# Engineering a nanobody against a histidine kinase

The target was a histidine kinase from Anaerovibrio lipolyticus, or possibly one domain of it. The site comprised the last helix of the chain and neighbouring strands and loops. Every structure and binding outcome described here was computed rather than measured.

Target sequence: MGLFENFKEFLDNNNYNYEVGPSDEDYNRIILTDEIRNVGRIAIYCRLDVEEKYILVDIYNIAKITSPLKRDELLRLINTLNGSTIFGKYIVTEDGDVILRYSMIDPDRLNYDHFMALLGALLTGLKEDHISKFMKLQWA

Starting nanobody: QVQLQESGGGLVQAGGSLRLSCAASGNISIVSGYGWYRQAPGKEREFVAGIMDVRTVYADSVKGRFTISRDNAKNTVYLQMNSLKPEDTAVYYCAALNSSQDKKYWGQGTQVTVSS

Co-folded model of the target and the binder:
Amino acid sequence: MGLFENFKEFLDNNNYNYEVGPSDEDYNRIILTDEIRNVGRIAIYCRLDVEEKYILVDIYNIAKITSPLKRDELLRLINTLNGSTIFGKYIVTEDGDVILRYSMIDPDRLNYDHFMALLGALLTGLKEDHISKFMKLQWA
Amino acid sequence: QVQLQESGGGLVQAGGSLRLSCAASGNISIVSGYGWYRQAPGKEREFVAGIMDVRTVYADSVKGRFTISRDNAKNTVYLQMNSLKPEDTAVYYCAALNSSQDKKYWGQGTQVTVSS
């Protein structure tokens, strides 16, 4: 049973809500949606390498900050947050969307419980600290 | 154009509570969120609390004591202020934010005075 089927089986067995996204020649896709108290809906896009070498995770709906006057401060905030975390790094897109990205290699050694615990820890840090900092910049 | 009207300010003793209201009118479809700022005499206007959709954020000085909420049916945002201190004395301003244009609309303010 391959990575894609093993990951789906894990999610099913643990009652996670997910959708299967469009597959292409490079990736199978799984989309998790989480409703977090006082944060709202967070979208978690998992790209599972079809050659089974890695999983790439992008967490969306964190913040959107488009003002050129705030770009330097946004980049400094992102660099500060990235410097204080072991896993998971923030990226800002050209359109001002802030996403949180992490990846795992060598899925044959993947402990799904540790993978989901890491995701949970990142979402906790986002909820308890990081979103507040992005929102304060939005209100500057 | 967005118009904001604050109400609910007044004089209250330290330790007391007060609830501010801000009614929004005009082209409110462009508003991404609402917030409260305050300005004490001789000081710069400072952020107090904001709400965008379900997300709330508070200045550290008021976290745990103040609660922002809104009633979308009435186009009204509230600031519940508990455990008030003399340091909370200020003119409180409601703000509406258009985040895509990074533009704020301001009310005229309401005075809050906390006596010892």

Numbering is sequential along each chain, not by an antibody scheme. Initially, the nanobody's Tyr37, Phe47, Met52 and Leu97 surrounded target Trp139. CDR2 lay against the helix and reached target Val39, while CDR3 met target Ser67 and Lys70. Each mutant was made from the best design so far, the incumbent, and compared with it.

1. Tyr58Arg replaced a CDR2 residue that grazed target Lys136. Predicted affinity was far lower, and the change was dropped. No reliable binding mode emerged, although repulsion between arginine and the lysine was a plausible cause.

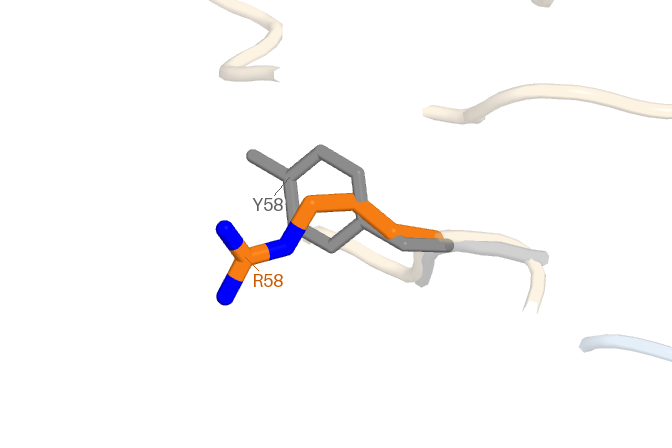
Tyr58Arg overlaid on the incumbent's pose, with the old side chain gray and the new orange; target residues, blue in other close-ups, are too distant to appear. In every panel, a dashed line is a polar contact in that particular model; the discussion ignores those that don't recur across predictions.

2. Val57Glu + Ser100Tyr altered a valine resting on target Ser132, Met135 and Lys136, and a serine skimming target Thr66. The pair was predicted to be severely damaging and was discarded. The nanobody could not be placed with confidence; either a partly buried charge or the tyrosine's bulk might have been responsible.

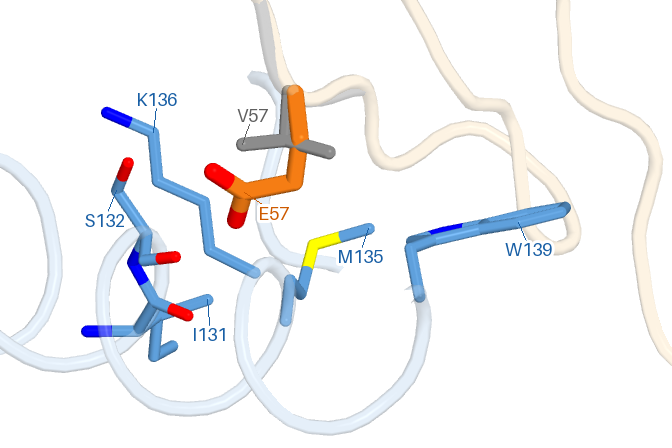
Val57Glu overlaid on the incumbent's pose, near target Ser132, Met135 and Lys136.

3. Ser100Gly + Asp102Leu replaced the same serine and an aspartate that hydrogen-bonded to target Ser67 and formed a salt bridge with target Lys70. This was expected to reduce affinity greatly, so the starting design stayed. No convincing complex formed. Leucine can make neither polar interaction, though the glycine may also have contributed.

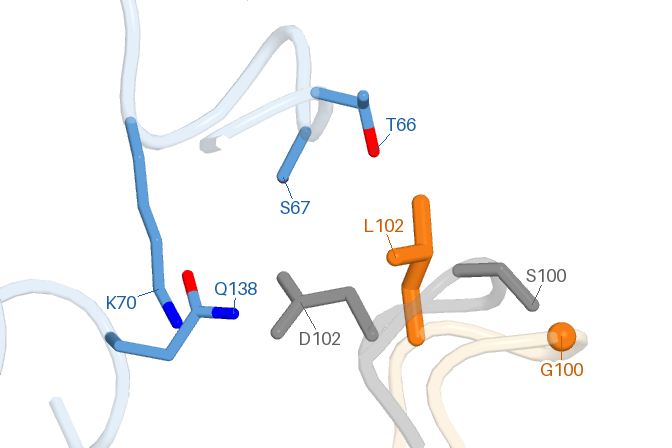
Ser100Gly + Asp102Leu overlaid on the incumbent's pose, near target Thr66, Ser67 and Lys70.

4. Gly50Val added a side chain where CDR2 scarcely reached target Trp139. The modelled interaction got stronger, and this mutant became the incumbent. Val50 packed against the tryptophan, probably filling a hydrophobic gap. Nanobody Met52 gained contact with target Met135, and Val54 with target Asn38 and Val39, while Phe47 left the tryptophan and Asp60 lost its salt bridge to target Lys136.

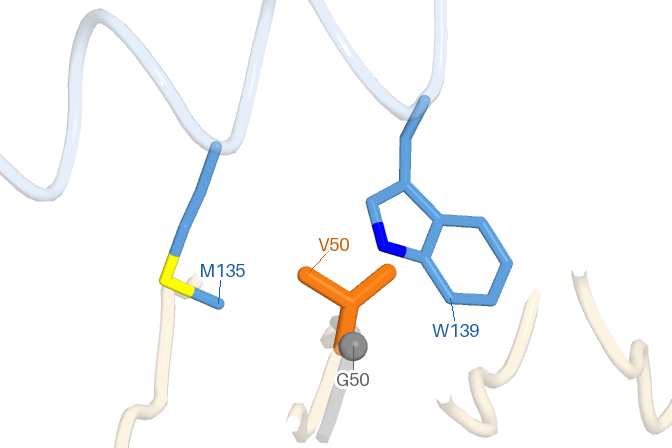
Gly50Val with target Met135 and Trp139.

5. Val57Ala + Ser99Ala trimmed the valine on target Ser132, Met135 and Lys136, and a serine marginally touching target Thr66 and Gln138. Predicted affinity was higher, and both changes were carried forward. The alanines kept those contacts, and the backbone of nanobody Tyr58 gained a hydrogen bond to target Lys136. A smaller residue 57 may have let CDR2 settle closer, but neither change was tested alone.

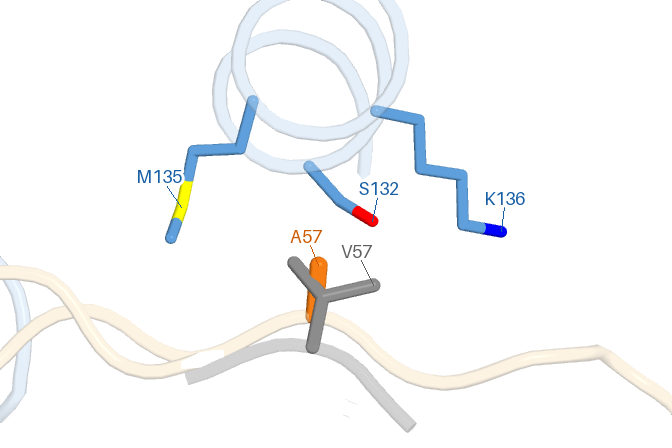
Val57Ala with target Ser132, Met135 and Lys136.

6. Arg55Thr + Ser100Gly replaced the serine near target Thr66 and a well-connected arginine, which hydrogen-bonded to the target backbone at Val39, Asn61 and Ile62 and lay against target Val39, Ile131 and Met135. The predicted effect was strongly negative, and the incumbent stood. The nanobody shifted, leaving Thr55 only brushing target Asn38 and Gly100 target Lys64. Threonine was presumably too short to replace the arginine's bonds, and new CDR3 hydrogen bonds did not compensate.

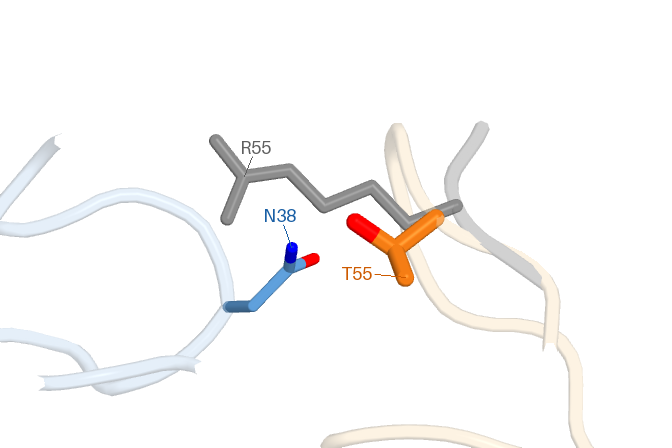
Arg55Thr near target Asn38, with the incumbent overlaid on the new pose.

7. Gly33Pro + Asp102Tyr changed a CDR1 glycine at the edge of target Trp139 and the aspartate engaging target Ser67 and Lys70. The modelled interaction got much weaker, and neither change was kept. With no dependable structure, the lost charge and a proline-distorted loop both remained possible explanations.

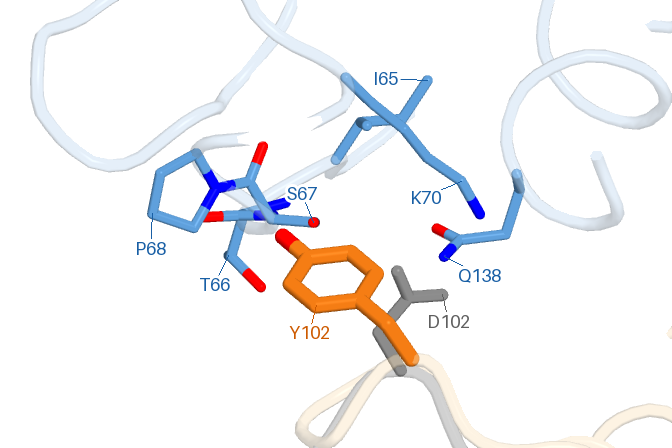
Asp102Tyr overlaid on the incumbent's pose, near target Ser67, Lys70 and Gln138.

8. Thr56Val + Ala95Thr + Ala99Val altered residues lightly touching target Met135, Trp139, and Thr66 with Gln138, respectively. Predicted affinity was lower, and the mutant was set aside. Val99 now pressed on target Gln138, while the other two remained peripheral. These contacts did not explain the loss.

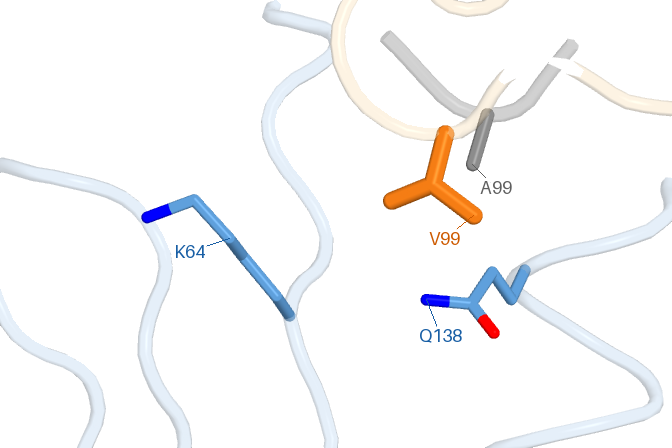
Ala99Val with target Lys64 and Gln138.

9. Gly35Val enlarged another CDR1 glycine bordering target Trp139. The change was predicted to be damaging and was not retained. Val35 found no lasting partner. Despite some new packing elsewhere, nanobody Tyr37 no longer packed on the tryptophan, and Ala57 and Tyr58 lost contacts with target Lys136. The added bulk probably disturbed its neighbours.

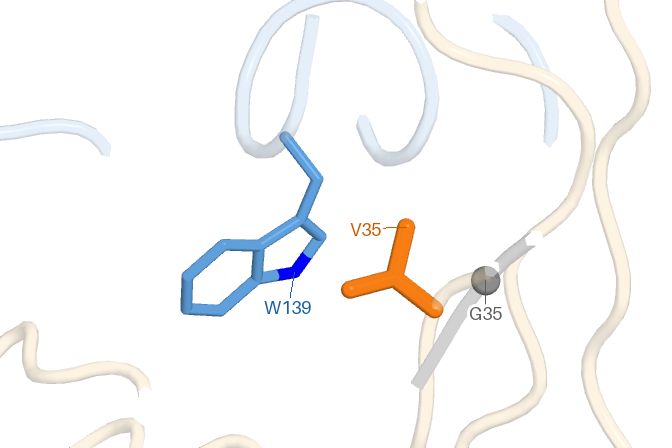
Gly35Val with target Trp139.

10. Val54Leu + Ser100Gly changed a valine lying on target Asn38 and Val39, and the serine beside target Thr66. The pair was expected to reduce affinity, so the incumbent remained. Leu54 met target Gly40 instead, and Gly100 made no stable contact. A poorer fit or a more flexible CDR3 could have accounted for this.

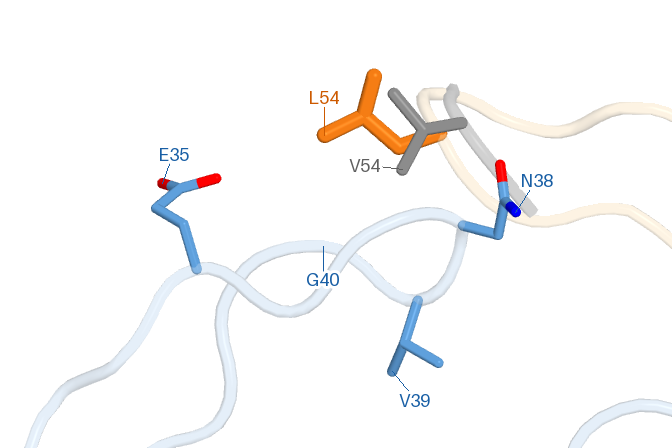
Val54Leu with target Asn38, Val39 and Gly40.

11. Gly33Glu + Asp102Glu replaced the glycine near target Trp139 and lengthened the aspartate paired with target Ser67 and Lys70. Predicted affinity was far lower, and the mutant was rejected. No trustworthy pose was found. Keeping the charge at 102 was thus insufficient here, perhaps because length mattered or because position 33 could not accommodate glutamate.

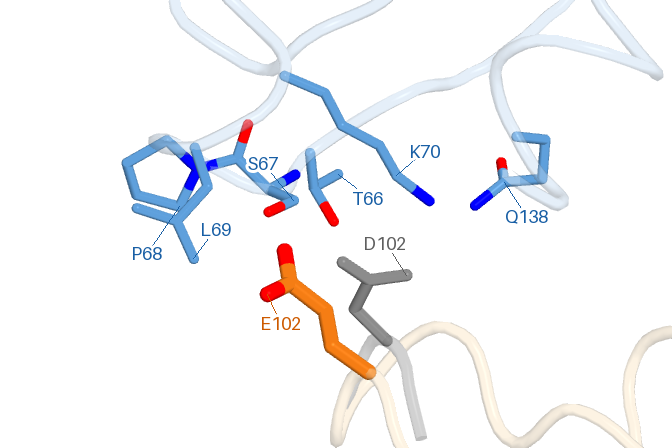
Asp102Glu overlaid on the incumbent's pose, near target Ser67, Lys70 and Gln138.

12. Thr56His replaced a residue in glancing contact with target Met135. It was predicted to be tolerated, leaving affinity about the same, and was not adopted. His56 leaned on target Asn38, a contact that apparently added little.

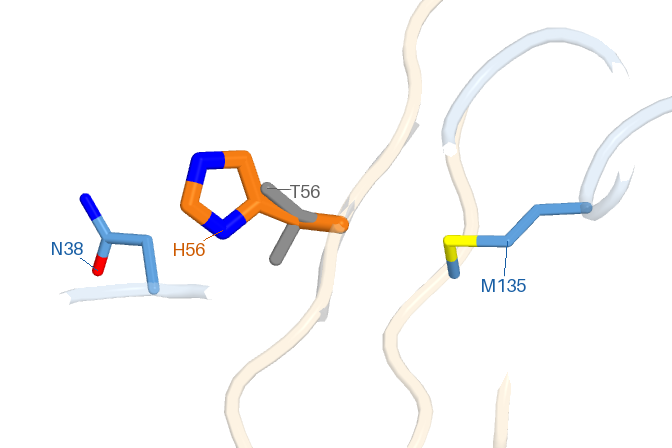
Thr56His with target Asn38 and Met135.

13. Val54Leu + Arg55Ile altered the valine on target Asn38 and Val39 and the arginine bonded to the target backbone. The predicted effect was sharply negative, and both changes were dropped. The complex could not be modelled reliably. Isoleucine's side chain cannot donate hydrogen bonds, and the milder loss in mutant 10, which shared Val54Leu, pointed to position 55 as the likelier cause.

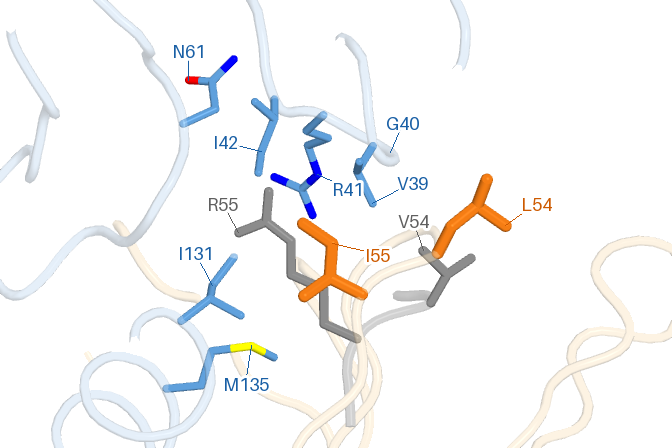
Val54Leu + Arg55Ile with target Val39, Asn61, Ile131 and Met135.

14. Asn98Glu + Ser100Pro + Lys104Arg changed three CDR3 residues. The asparagine had no persistent contact, the serine grazed target Thr66, and the lysine lay on target Trp139 and hydrogen-bonded to its backbone and that of target Ala140. The combination was predicted to be advantageous and became the incumbent. Glu98 just reached the tryptophan, the Pro100 backbone hydrogen-bonded to target Thr66, and Arg104 kept only the tryptophan contacts. Among other adjustments, nanobody Asp102 moved its hydrogen bond from target Ser67 to Gln138. Proline may have stiffened the loop in a useful shape, but individual contributions were unresolved.

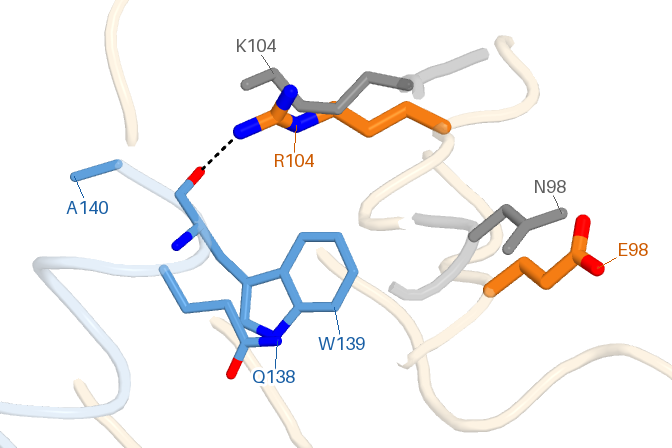
Asn98Glu + Lys104Arg with target Gln138, Trp139 and Ala140.

15. Glu98Asp shortened the glutamate at the fringe of target Trp139. The modelled interaction got weaker, so glutamate stayed. Asp98 made the same faint contact, but despite gains elsewhere, nanobody Val54 and Arg55 lost their hold on target Val39. This suggested an indirect effect on how the nanobody sat.

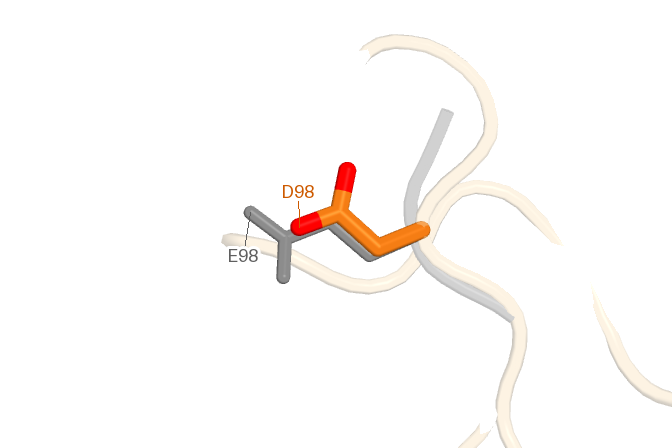
Glu98Asp with the incumbent overlaid on the new pose and no target residue near enough to draw.

16. Thr56Ser + Leu97Phe changed a threonine skimming target Ser132 and Met135, and a leucine packed against target Trp139. The pair was expected to reduce affinity greatly and was discarded. Both positions kept their partners, but nanobody Ala57 and Tyr58 lost contacts with target Lys136, and Pro100 its bond to target Thr66. The larger ring may have wedged the surfaces apart, although a role for the serine was not excluded.

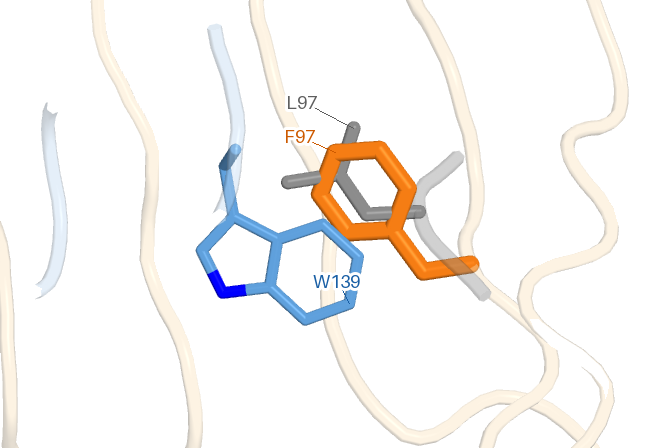
Leu97Phe with target Trp139.

17. Met52Phe replaced a methionine nestled against target Met135 and Trp139. Predicted affinity was much lower, and methionine was retained. Phe52 touched both residues, yet nanobody Ala57 lost its packing on target Met135, Pro100 its bond to target Thr66, and Asp102 its packing on target Gln138. A rigid ring probably fitted this space less well than a flexible chain.

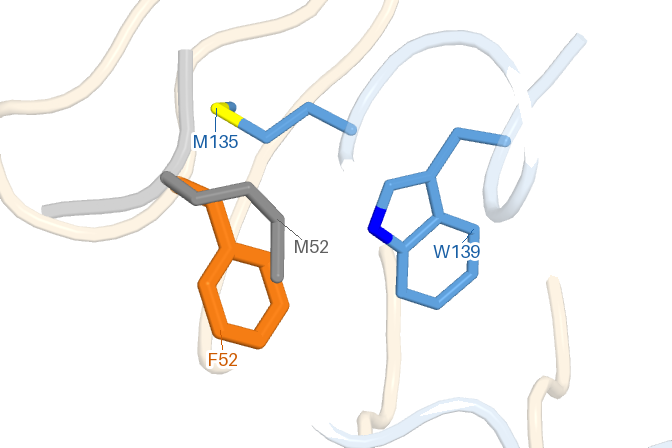
Met52Phe with target Met135 and Trp139.

The best design overall was mutant 14, carrying Gly50Val + Val57Ala + Asn98Glu + Ser99Ala + Ser100Pro + Lys104Arg. Its interface was modelled with confidence, and its predicted affinity was far higher than that of the starting nanobody.

Final nanobody: QVQLQESGGGLVQAGGSLRLSCAASGNISIVSGYGWYRQAPGKEREFVAVIMDVRTAYADSVKGRFTISRDNAKNTVYLQMNSLKPEDTAVYYCAALEAPQDKRYWGQGTQVTVSS

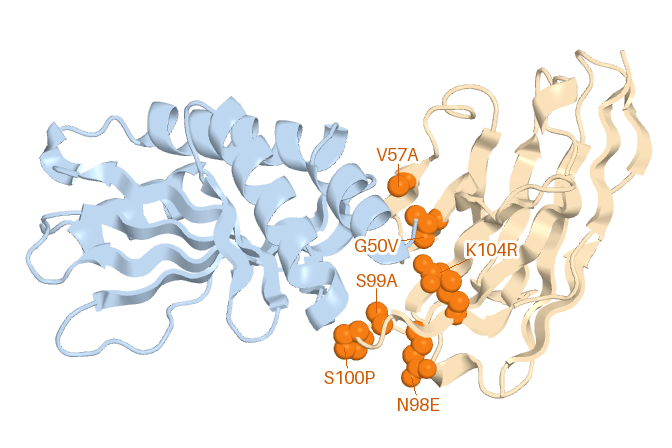
The final complex, with the target pale blue, the nanobody pale orange and side chains that differ from the start as orange spheres.

The predictions favored a snug, mostly aliphatic surface around target Trp139 and Met135, supplied by nanobody Val50, Met52 and Leu97, with a small residue at 57 against the helix. They also favored polar anchors around this core: Arg55 reaching the target backbone at Val39, Asn61 and Ile62, Tyr37 and Arg104 bonding to the backbone of target Trp139, and Asp102 pairing with target Lys70. In CDR3, glutamate was preferred to aspartate at 98, and Pro100 belonged to the best combination.

The predictions disfavored phenylalanine at nanobody position 52, valine at 35 and arginine at 58. On evidence from combined changes only, they also argued against replacing Arg55 or Asp102, enlarging Gly33, Val54 or Leu97, and placing glutamate at 57 or glycine at 100.